Substitutions in a nanobody designed against a Carnobacteriaceae 10 kDa chaperonin

The binder covered a surface of the Carnobacteriaceae 10 kDa chaperonin made up of a long loop, neighbouring strands and short loops, a small helical segment and the C-terminus. The binder was a nanobody (VHH) of 119 residues, numbered here sequentially along its chain. All structures and effects described were computed by prediction, and none was measured.

Target sequence: MLKPLSNRVVLQFEKEEEKKVGSFLLPNSAKPAENMAKVVAVAKDVEDVKVGDMVVFEAFASEKVAHNGEEYIVVKVENLVAIVD

Starting nanobody: QVQLVESGGGLVQAGGSLRLSCGASGTGFSVLIMGWYRQASGKQRELVASIIISGRARYADSVKGRFTISRDNAKNTVYLQMNSLKPEDTAVYYCKAQILMGRPLWEYWGQGTQVTVSS

A model of the two together, with the target as the first chain:
């Protein structure tokens, strides 16, 4: 389990099934964005975001990390754009 | 239902300026991230500038100091002021918007506008 340090959160994408259905139904010019993911861990000093939140993040300012066969995204809280729901 | 409408491209001499605009038409959505990408002939599409809903902007190194991105959240419109244009800025410029309309987050692209900078 990744435990982020200093103002960082760890994100993980939801399962592919909903993206597949969405792709088949969407117009050619509209696609689901790939920079929205679920928070799976937060650093001790993070107060405004909690595990389970869905967040929009700035992909340029994020790092992809592989751990135990799973892919994660590590990003600083300052590079989050919004919490959804 | 959402359309991105780009304008402002054209032919300009080196050292000149152009201002691109891109508006997201429609209602019932929030535009979280907007940006401009460009694709020169024979090259991959690259980020030029982006701006998030709070107004924080980011730029490719090749355009810093010459280009300025801004947005008008009331109109869901993004602008790119391009100054001191160089022939290497010649490309098709595409607007991208990431729009929250229910769930999930949607990515929209404009059709592109040609910018040609002559020497």
């Amino acid at each position: 389990m990744l435990k982020p340090l200093s103002n960082r959160v760890v994100l993980q994408f939801e399962k592919e099934e909903e993206k597949k259905v969405g792709s088949f139904l969407l117009p050619n010019s509209a696609k689901p964005a790939e920079n929205m993911a679920k928070v799976v861990a937060v650093a001790k000093d993070v107060e405004d975001v909690k595990v389970g939140d869905m967040v929009v993040f700035e992909a340029f300012a994020s790092e992809k990390v592989a751990h135990n066969g799973e892919e994660y995204i590590v990003v600083k809280v300052e590079n989050l754009v919004a919490i959804v729901d | 239902q959402v359309q991105l409408v780009e304008s402002g491209g054209g032919l300009v001499q080196a050292g000149g300026s152009l201002r691109l605009s891109c508006g997201a038409s429609g209602t019932g959505f929030s535009v979280l991230i907007m940006g401009w990408y460009r694709q020169a002939s024979g090259k991959q599409r690259e980020l030029v500038a982006s701006i998030i809903i709070s107004g924080r902007a980011r730029y490719a190194d090749s355009v810093k100091g010459r280009f300025t991105i801004s947005r008008d959240n009331a109109k869901n419109t993004v602008y790119l002021q391009m100054n001191s244009l160089k022939p290497e800025d010649t490309a098709v410029y595409y607007c991208k918007a990431q729009i929250l309309m229910g769930r999930p987050l949607w990515e929209y692209w404009g059709q592109g506008t040609q910018v040609t900078v002559s020497s």

Each variant was made from, and compared with, the best design so far, called the reference. Substitutions always refer to the nanobody. The first reference was the starting design, which could not be placed on the target with confidence.

1. S50R and R56V in CDR2, together with L100F in CDR3, left predicted binding unchanged. The variant moved a positive charge within CDR2 and put an aromatic ring in CDR3. Like the reference, it had no reliable position on the target, so no contacts could be compared, and it was not kept.

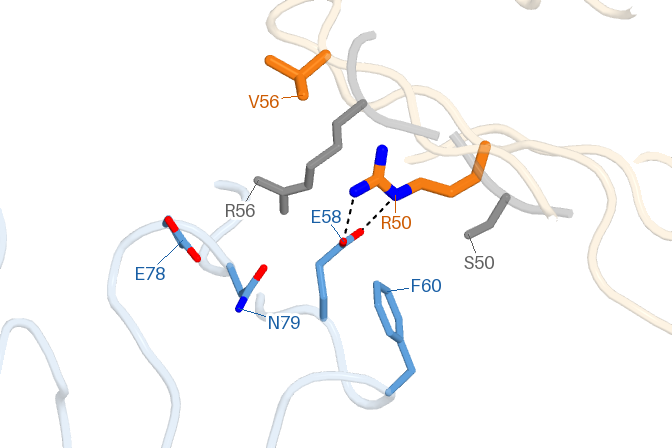
R56V and S50R near target Glu58, Phe60, Glu78 and Asn79, with old side chains in gray, new ones in orange and target residues in blue. Only one of the repeated predictions is pictured each time, with dashes for its possible hydrogen bonds; some don't hold up in repeat predictions, and the text doesn't count them.

2. With I52L in CDR2 and L100R in CDR3, predicted affinity decreased. The first substitution only shifted a branch in a hydrophobic side chain, whereas the second replaced a hydrophobic group with a charged one. The binding mode remained uncertain, and neither could be singled out as the cause.

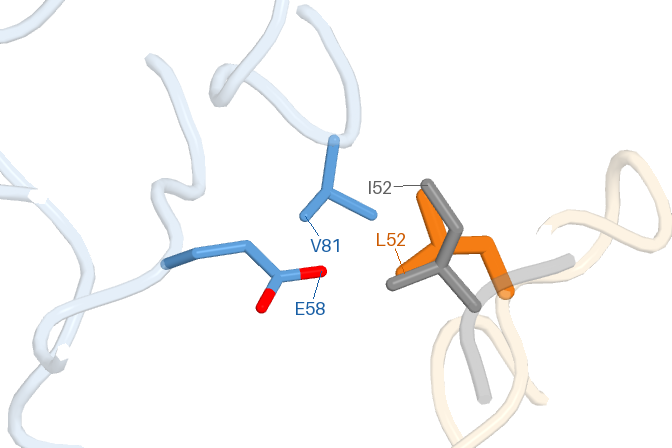
I52L beside target Glu58 and Val81.

3. L105A in CDR3 was expected to reduce affinity. No trustworthy contacts were available to explain this. Because the substitution came alone and cut leucine back to a methyl group, it suggested that hydrophobic bulk was useful at this position.

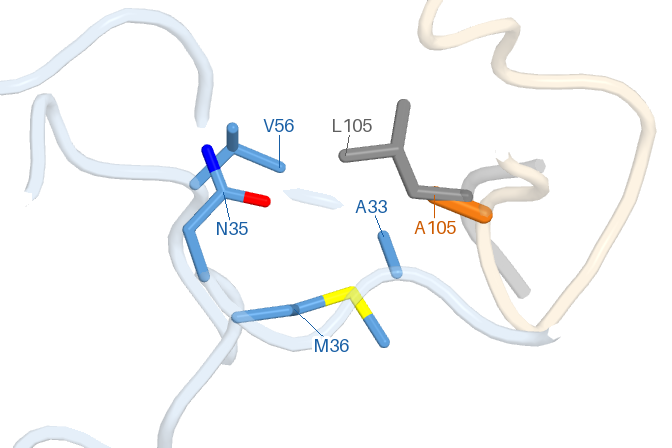
L105A with target Ala33, Asn35, Met36 and Val56.

4. Combining I33N in CDR1 with L105F in CDR3 reduced predicted binding. One hydrophobic side chain became polar and the other became larger and aromatic. Either could have been responsible, and the still unresolved pose offered no way to tell.

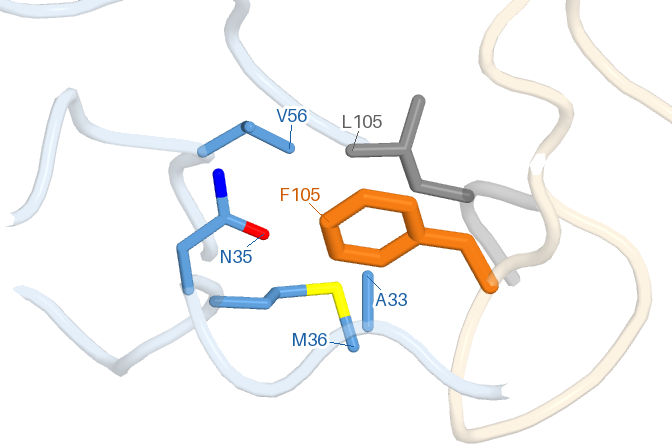
L105F with target Ala33, Asn35, Met36 and Val56.

5. Three CDR3 substitutions, L100F, L105V and E107K, caused the modelled interface to deteriorate. They enlarged one leucine, shortened another and reversed a charge, again without giving a dependable pose. L100F had also been present in the neutral variant 1, which cast some suspicion on the other two without isolating either.

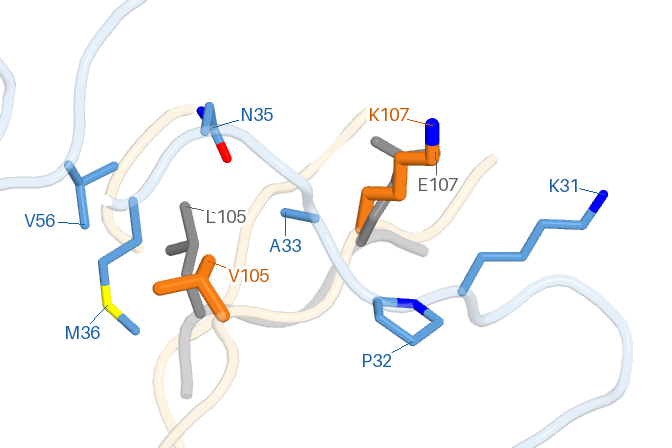
L105V and E107K alongside target Lys31, Pro32, Ala33, Asn35, Met36 and Val56.

6. R56K in CDR2 had no appreciable effect on predicted affinity. Lysine preserved the positive charge while giving up the broad guanidinium group of arginine. With neither design confidently placed, this said little about what the position needed, and Arg56 was retained.

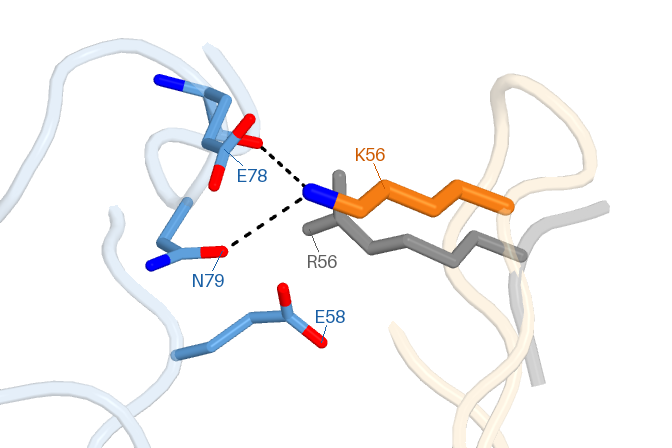
R56K near target Glu58, Glu78 and Asn79.

7. After R103Y in CDR3, predicted binding was about the same. The new tyrosine packed against target Met36, a reasonable partner for an aromatic ring, whereas the arginine had had no reliable placement. The contact brought no overall advantage, and the reference stayed as it was.

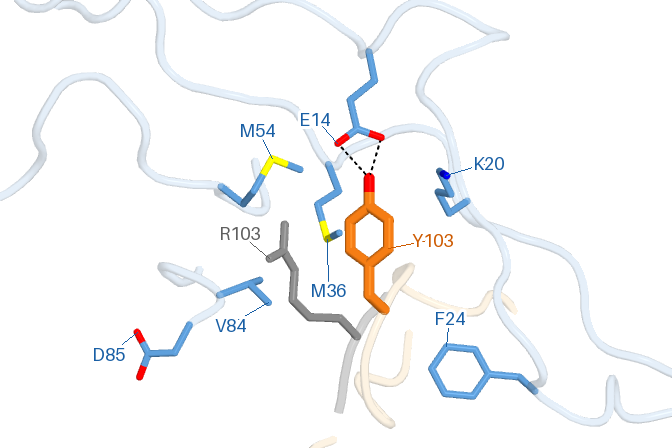
R103Y among target residues including Met36, Met54, Val84 and Asp85.

8. R58L in CDR2 paired with L105Y in CDR3 lowered predicted affinity, and the pose was too uncertain to show why. Every variant that had replaced Leu105, whether with a smaller or a larger residue, had fared worse. This was consistent with a preference for leucine, although only the alanine had been tested alone.

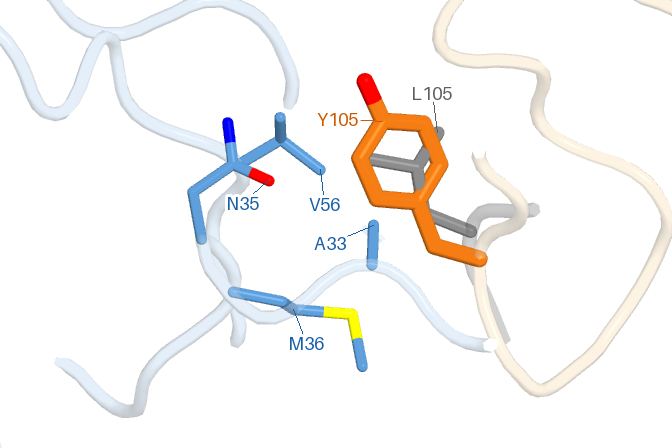
L105Y with target Ala33, Asn35, Met36 and Val56.

9. With Q98E and Y108M, both in CDR3, the modelled interface improved, and a defined pose emerged. Glu98 formed a hydrogen bond with target Asn35, while Met108 packed against Pro27 and Ala30 in the target's long loop. A carboxylate is a good acceptor for an asparagine amide, and a flexible methionine can adapt to small nonpolar residues, so either or both may have helped. This variant became the reference.

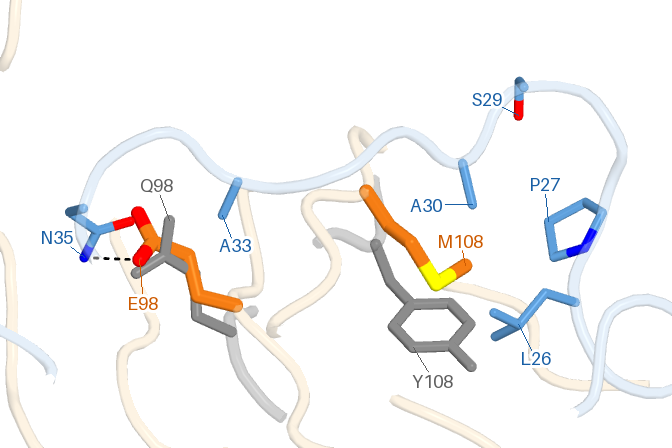
Y108M and Q98E with target Leu26, Pro27, Ser29, Ala30, Ala33 and Asn35.

10. I52T, S54G and R58H, all in CDR2, increased predicted affinity. Thr52 packed on target Glu58 and Val81 as isoleucine had, and position 54 made no consistent contact as either serine or glycine. The nanobody's His58 kept the packing on target Phe60 but gave up the arginine's salt bridge to Glu58 and hydrogen bond to Asn79.

Elsewhere, the nanobody's Arg56 exchanged a hydrogen bond to the backbone of target Glu78 for a salt bridge with its side chain, and Trp106 gained contact with target Gly22. These rearrangements may have outweighed the lost bonds, but no single substitution could be credited. All three were carried forward.

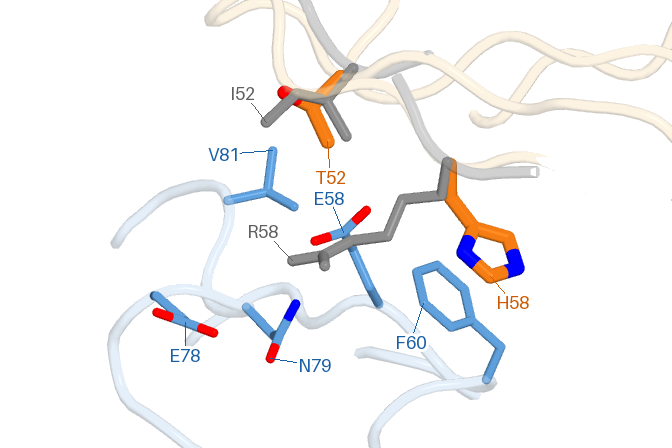
R58H and I52T with target Glu58, Phe60, Glu78, Asn79 and Val81.

11. M108W in CDR3 was expected to reduce affinity. Tryptophan retained the contacts with target Pro27 and Ala30 and also reached Ser29. However, the nanobody's Gln1 lost its packing on target Leu25 and Leu26, and its Val2 lost a backbone hydrogen bond with Leu25. The bulky ring probably disturbed the fit between the target loop and the nanobody's N-terminus, a reading compatible with the earlier gain when tyrosine was replaced here. Met108 was retained.

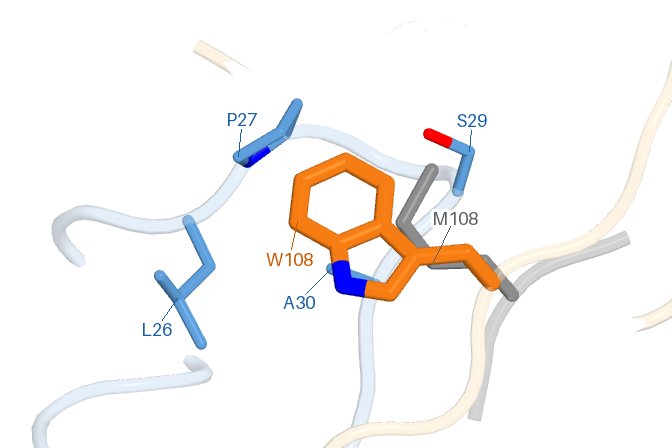
M108W against target Leu26, Pro27, Ser29 and Ala30.

12. R103P in CDR3 left predicted binding essentially unchanged. The arginine had only grazed target Met36, Met54 and Asp85, and the proline made similarly marginal contact with Val21. As with the tyrosine in variant 7, the side chain at this position appeared to matter little in this setting. The proline was not adopted.

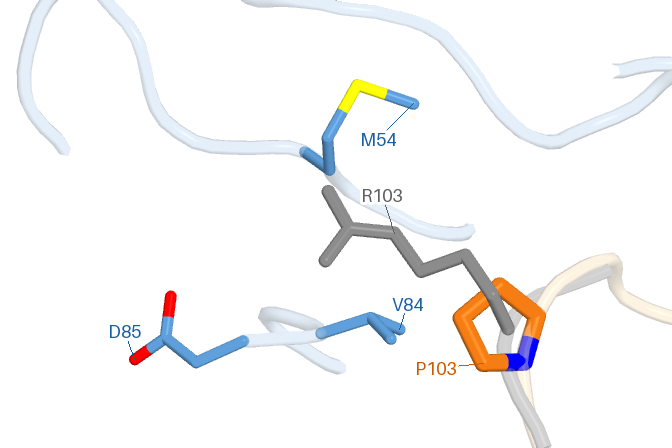
R103P near target Met54, Val84 and Asp85.

13. Predicted affinity decreased with W106K in CDR3. The tryptophan had packed against Val21, Gly22, Leu26, Ala30, Lys31 and Pro32 of the target's long loop, whereas lysine merely brushed Lys31, Pro32 and Ala33. The nanobody's Gln1 also lost its packing on target Leu25 and Leu26, and Val2 lost its backbone bond to Leu25. The broad indole ring seemed to provide a surface on which the loop could settle, something a slender, charged side chain could not supply.

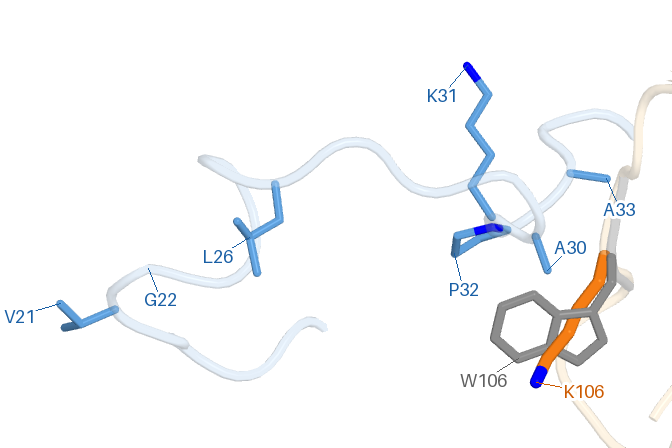
W106K with target Val21, Gly22, Leu26, Ala30, Lys31, Pro32 and Ala33.

14. When R56Y was introduced in CDR2, the modelled interface deteriorated. Arg56 had formed salt bridges with target Glu58 and Glu78 and had packed against the latter, while tyrosine made no lasting contact. This acidic patch apparently called for a positive charge. Valine had been tolerated here in variant 1, but that was alongside other substitutions and before a defined pose existed.

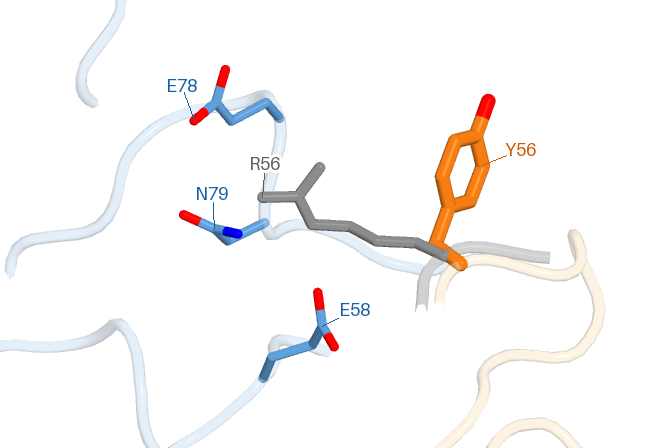
R56Y near target Glu58, Glu78 and Asn79.

15. T52I in CDR2, with L100R and R103L in CDR3, reduced predicted binding. The restored Ile52 touched the same target residues as threonine, Glu58 and Val81. Leu100 had packed on target Val84, but Arg100 barely reached Val84 and Asp85, while Leu103 packed on Met36 where the arginine had only grazed it.

In addition, the nanobody's Arg56 reverted from its salt bridge with target Glu78 to a backbone hydrogen bond, Leu105 lost contact with target Asn35, and Trp106 lost contact with Gly22. The Arg56 and Trp106 changes reversed those of variant 10, hinting that Thr52 had supported them. L100R was also suspect, having appeared in the unfavorable variant 2, but neither substitution was isolated.

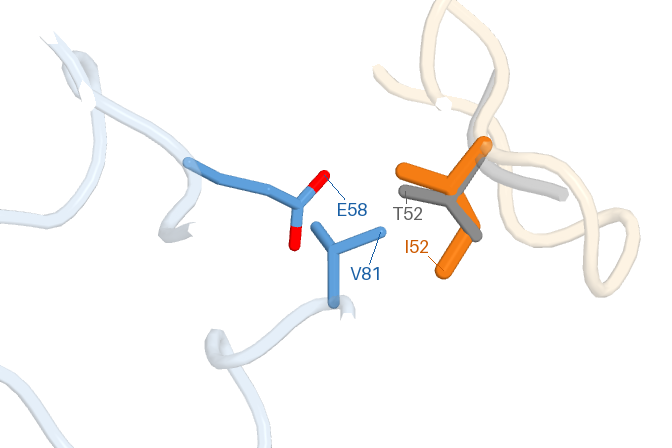
T52I beside target Glu58 and Val81.

16. I53V in CDR2 made no real difference to predicted affinity. Both side chains lay at the fringe of the interface, in faint contact with target Val81, so removing one carbon probably cost little. The reference kept Ile53.

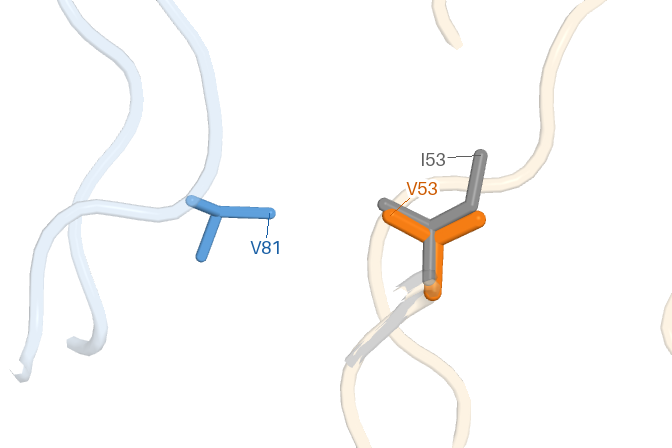
I53V near target Val81.

17. I33F in CDR1 and E107K in CDR3 were together expected to reduce affinity. Ile33 had packed on target Val81, and the phenylalanine held no stable contact. Lys107 preserved the backbone hydrogen bond to target Lys31 and the packing on Ala33, and it added packing on Lys31. The nanobody's Pro104 gained contact with target Pro32, while Leu105 lost contact with Asn35.

Losing the Val81 contact and placing two lysines together were both plausible costs. Variants 4 and 5, which had altered the same positions, had also fared worse, but neither position was ever changed alone.

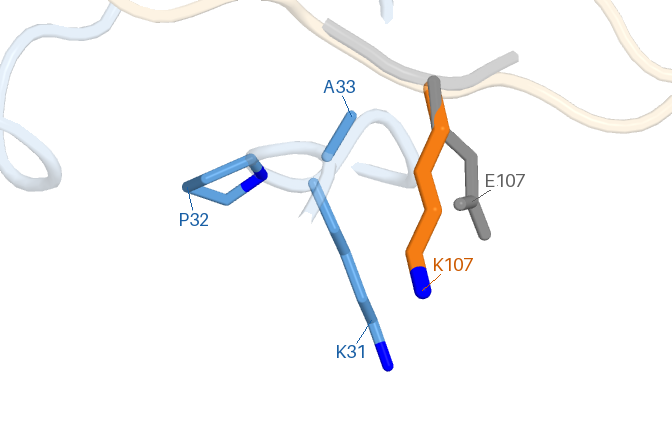
E107K with target Lys31, Pro32 and Ala33.

18. P104S in CDR3 improved predicted binding. Proline and serine both only skimmed target Met36, so the local contact did not account for the effect. Further away, the nanobody's Gln1 gained a hydrogen bond to the backbone of target Phe24, and Arg103 came to pack on Val84 and Asp85. Its Val2 lost packing on target Leu26, and Glu107 lost packing on Ala33. Removing the proline's backbone constraint may have let CDR3 settle more favorably. This variant became the reference.

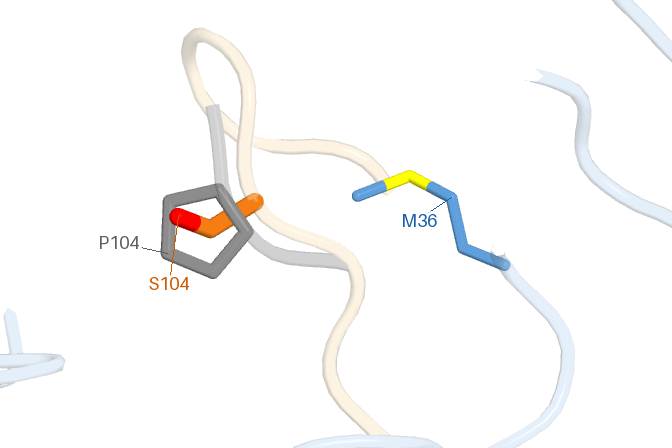
P104S near target Met36.

19. With R56W in CDR2 and W106F in CDR3, predicted affinity decreased. Trp56 made no persistent contact, forfeiting the salt bridges to target Glu58 and Glu78. Phe106 still packed on target Leu26 and Lys31 but no longer on Val21, Gly22, Ala30 or Pro32. The nanobody's Gln1 also lost its hydrogen bonds to the backbone of target Phe24 and Leu26, along with its packing on Leu26. Both substitutions probably contributed, in line with variants 13 and 14, although their shares could not be separated.

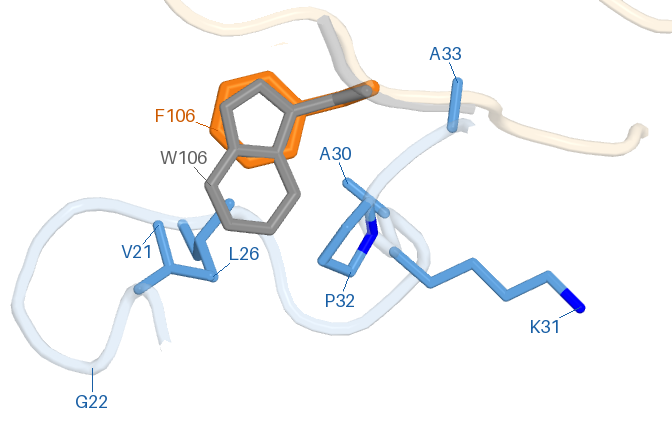
W106F with target Val21, Gly22, Leu26, Ala30, Lys31, Pro32 and Ala33.

The best design overall was variant 18, which carried I52T, S54G, R58H, Q98E, P104S and Y108M. Its predicted binding was far better than that of the starting design, although its interface was modelled with only moderate confidence.

Final nanobody: QVQLVESGGGLVQAGGSLRLSCGASGTGFSVLIMGWYRQASGKQRELVASITIGGRAHYADSVKGRFTISRDNAKNTVYLQMNSLKPEDTAVYYCKAEILMGRSLWEMWGQGTQVTVSS

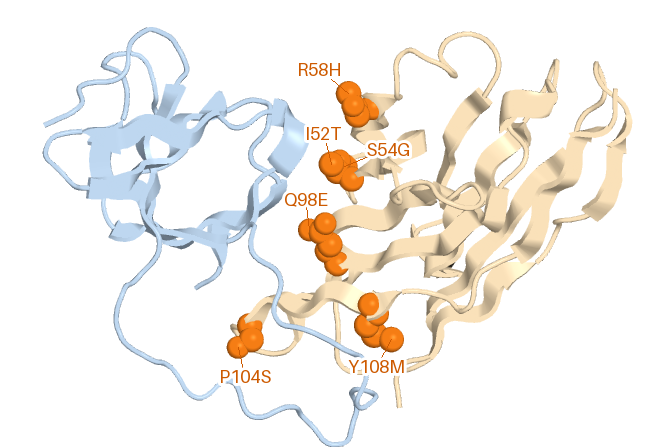
The whole final complex, with the target in pale blue, the nanobody in pale orange and the side chains that differ from the start as orange spheres.

The predictions favored a binder that held the target's long loop with both nonpolar packing and backbone hydrogen bonds. Tryptophan at nanobody position 106 supplied a broad surface, flexible methionine at 108 fitted against target Pro27 and Ala30, and Met101 lay on Leu25 and Leu26. The nanobody's Gln1, Val2, Leu105 and Glu107 bonded to the loop's backbone. Leucine was preferred at 105, where it packed on target Ala33, Asn35, Met36 and Val56, and serine was preferred over proline at 104. Glu98 provided an acceptor for target Asn35.

On the CDR2 side, the models favored a positive side chain at position 56, with arginine bridging target Glu58 and Glu78. Thr52 against target Glu58 and Val81, and His58 against Phe60, were supported only in combination with Gly54. The nanobody's aliphatic Leu32, Ile33 and Leu100 covered target Val56, Val81 and Val84, respectively. Positions 53 and 103 tolerated the single substitutions tried, although Arg103 eventually packed on the target's C-terminus and hydrogen bonded to the backbone of Asp85.

The clearest things to avoid, according to the predictions, were alanine at 105, lysine at 106, tryptophan at 108 and an aromatic residue at 56. Arginine at 100, lysine at 107, phenylalanine at 106 and replacements of Ile33 were disfavored less certainly, since they appeared only alongside other substitutions.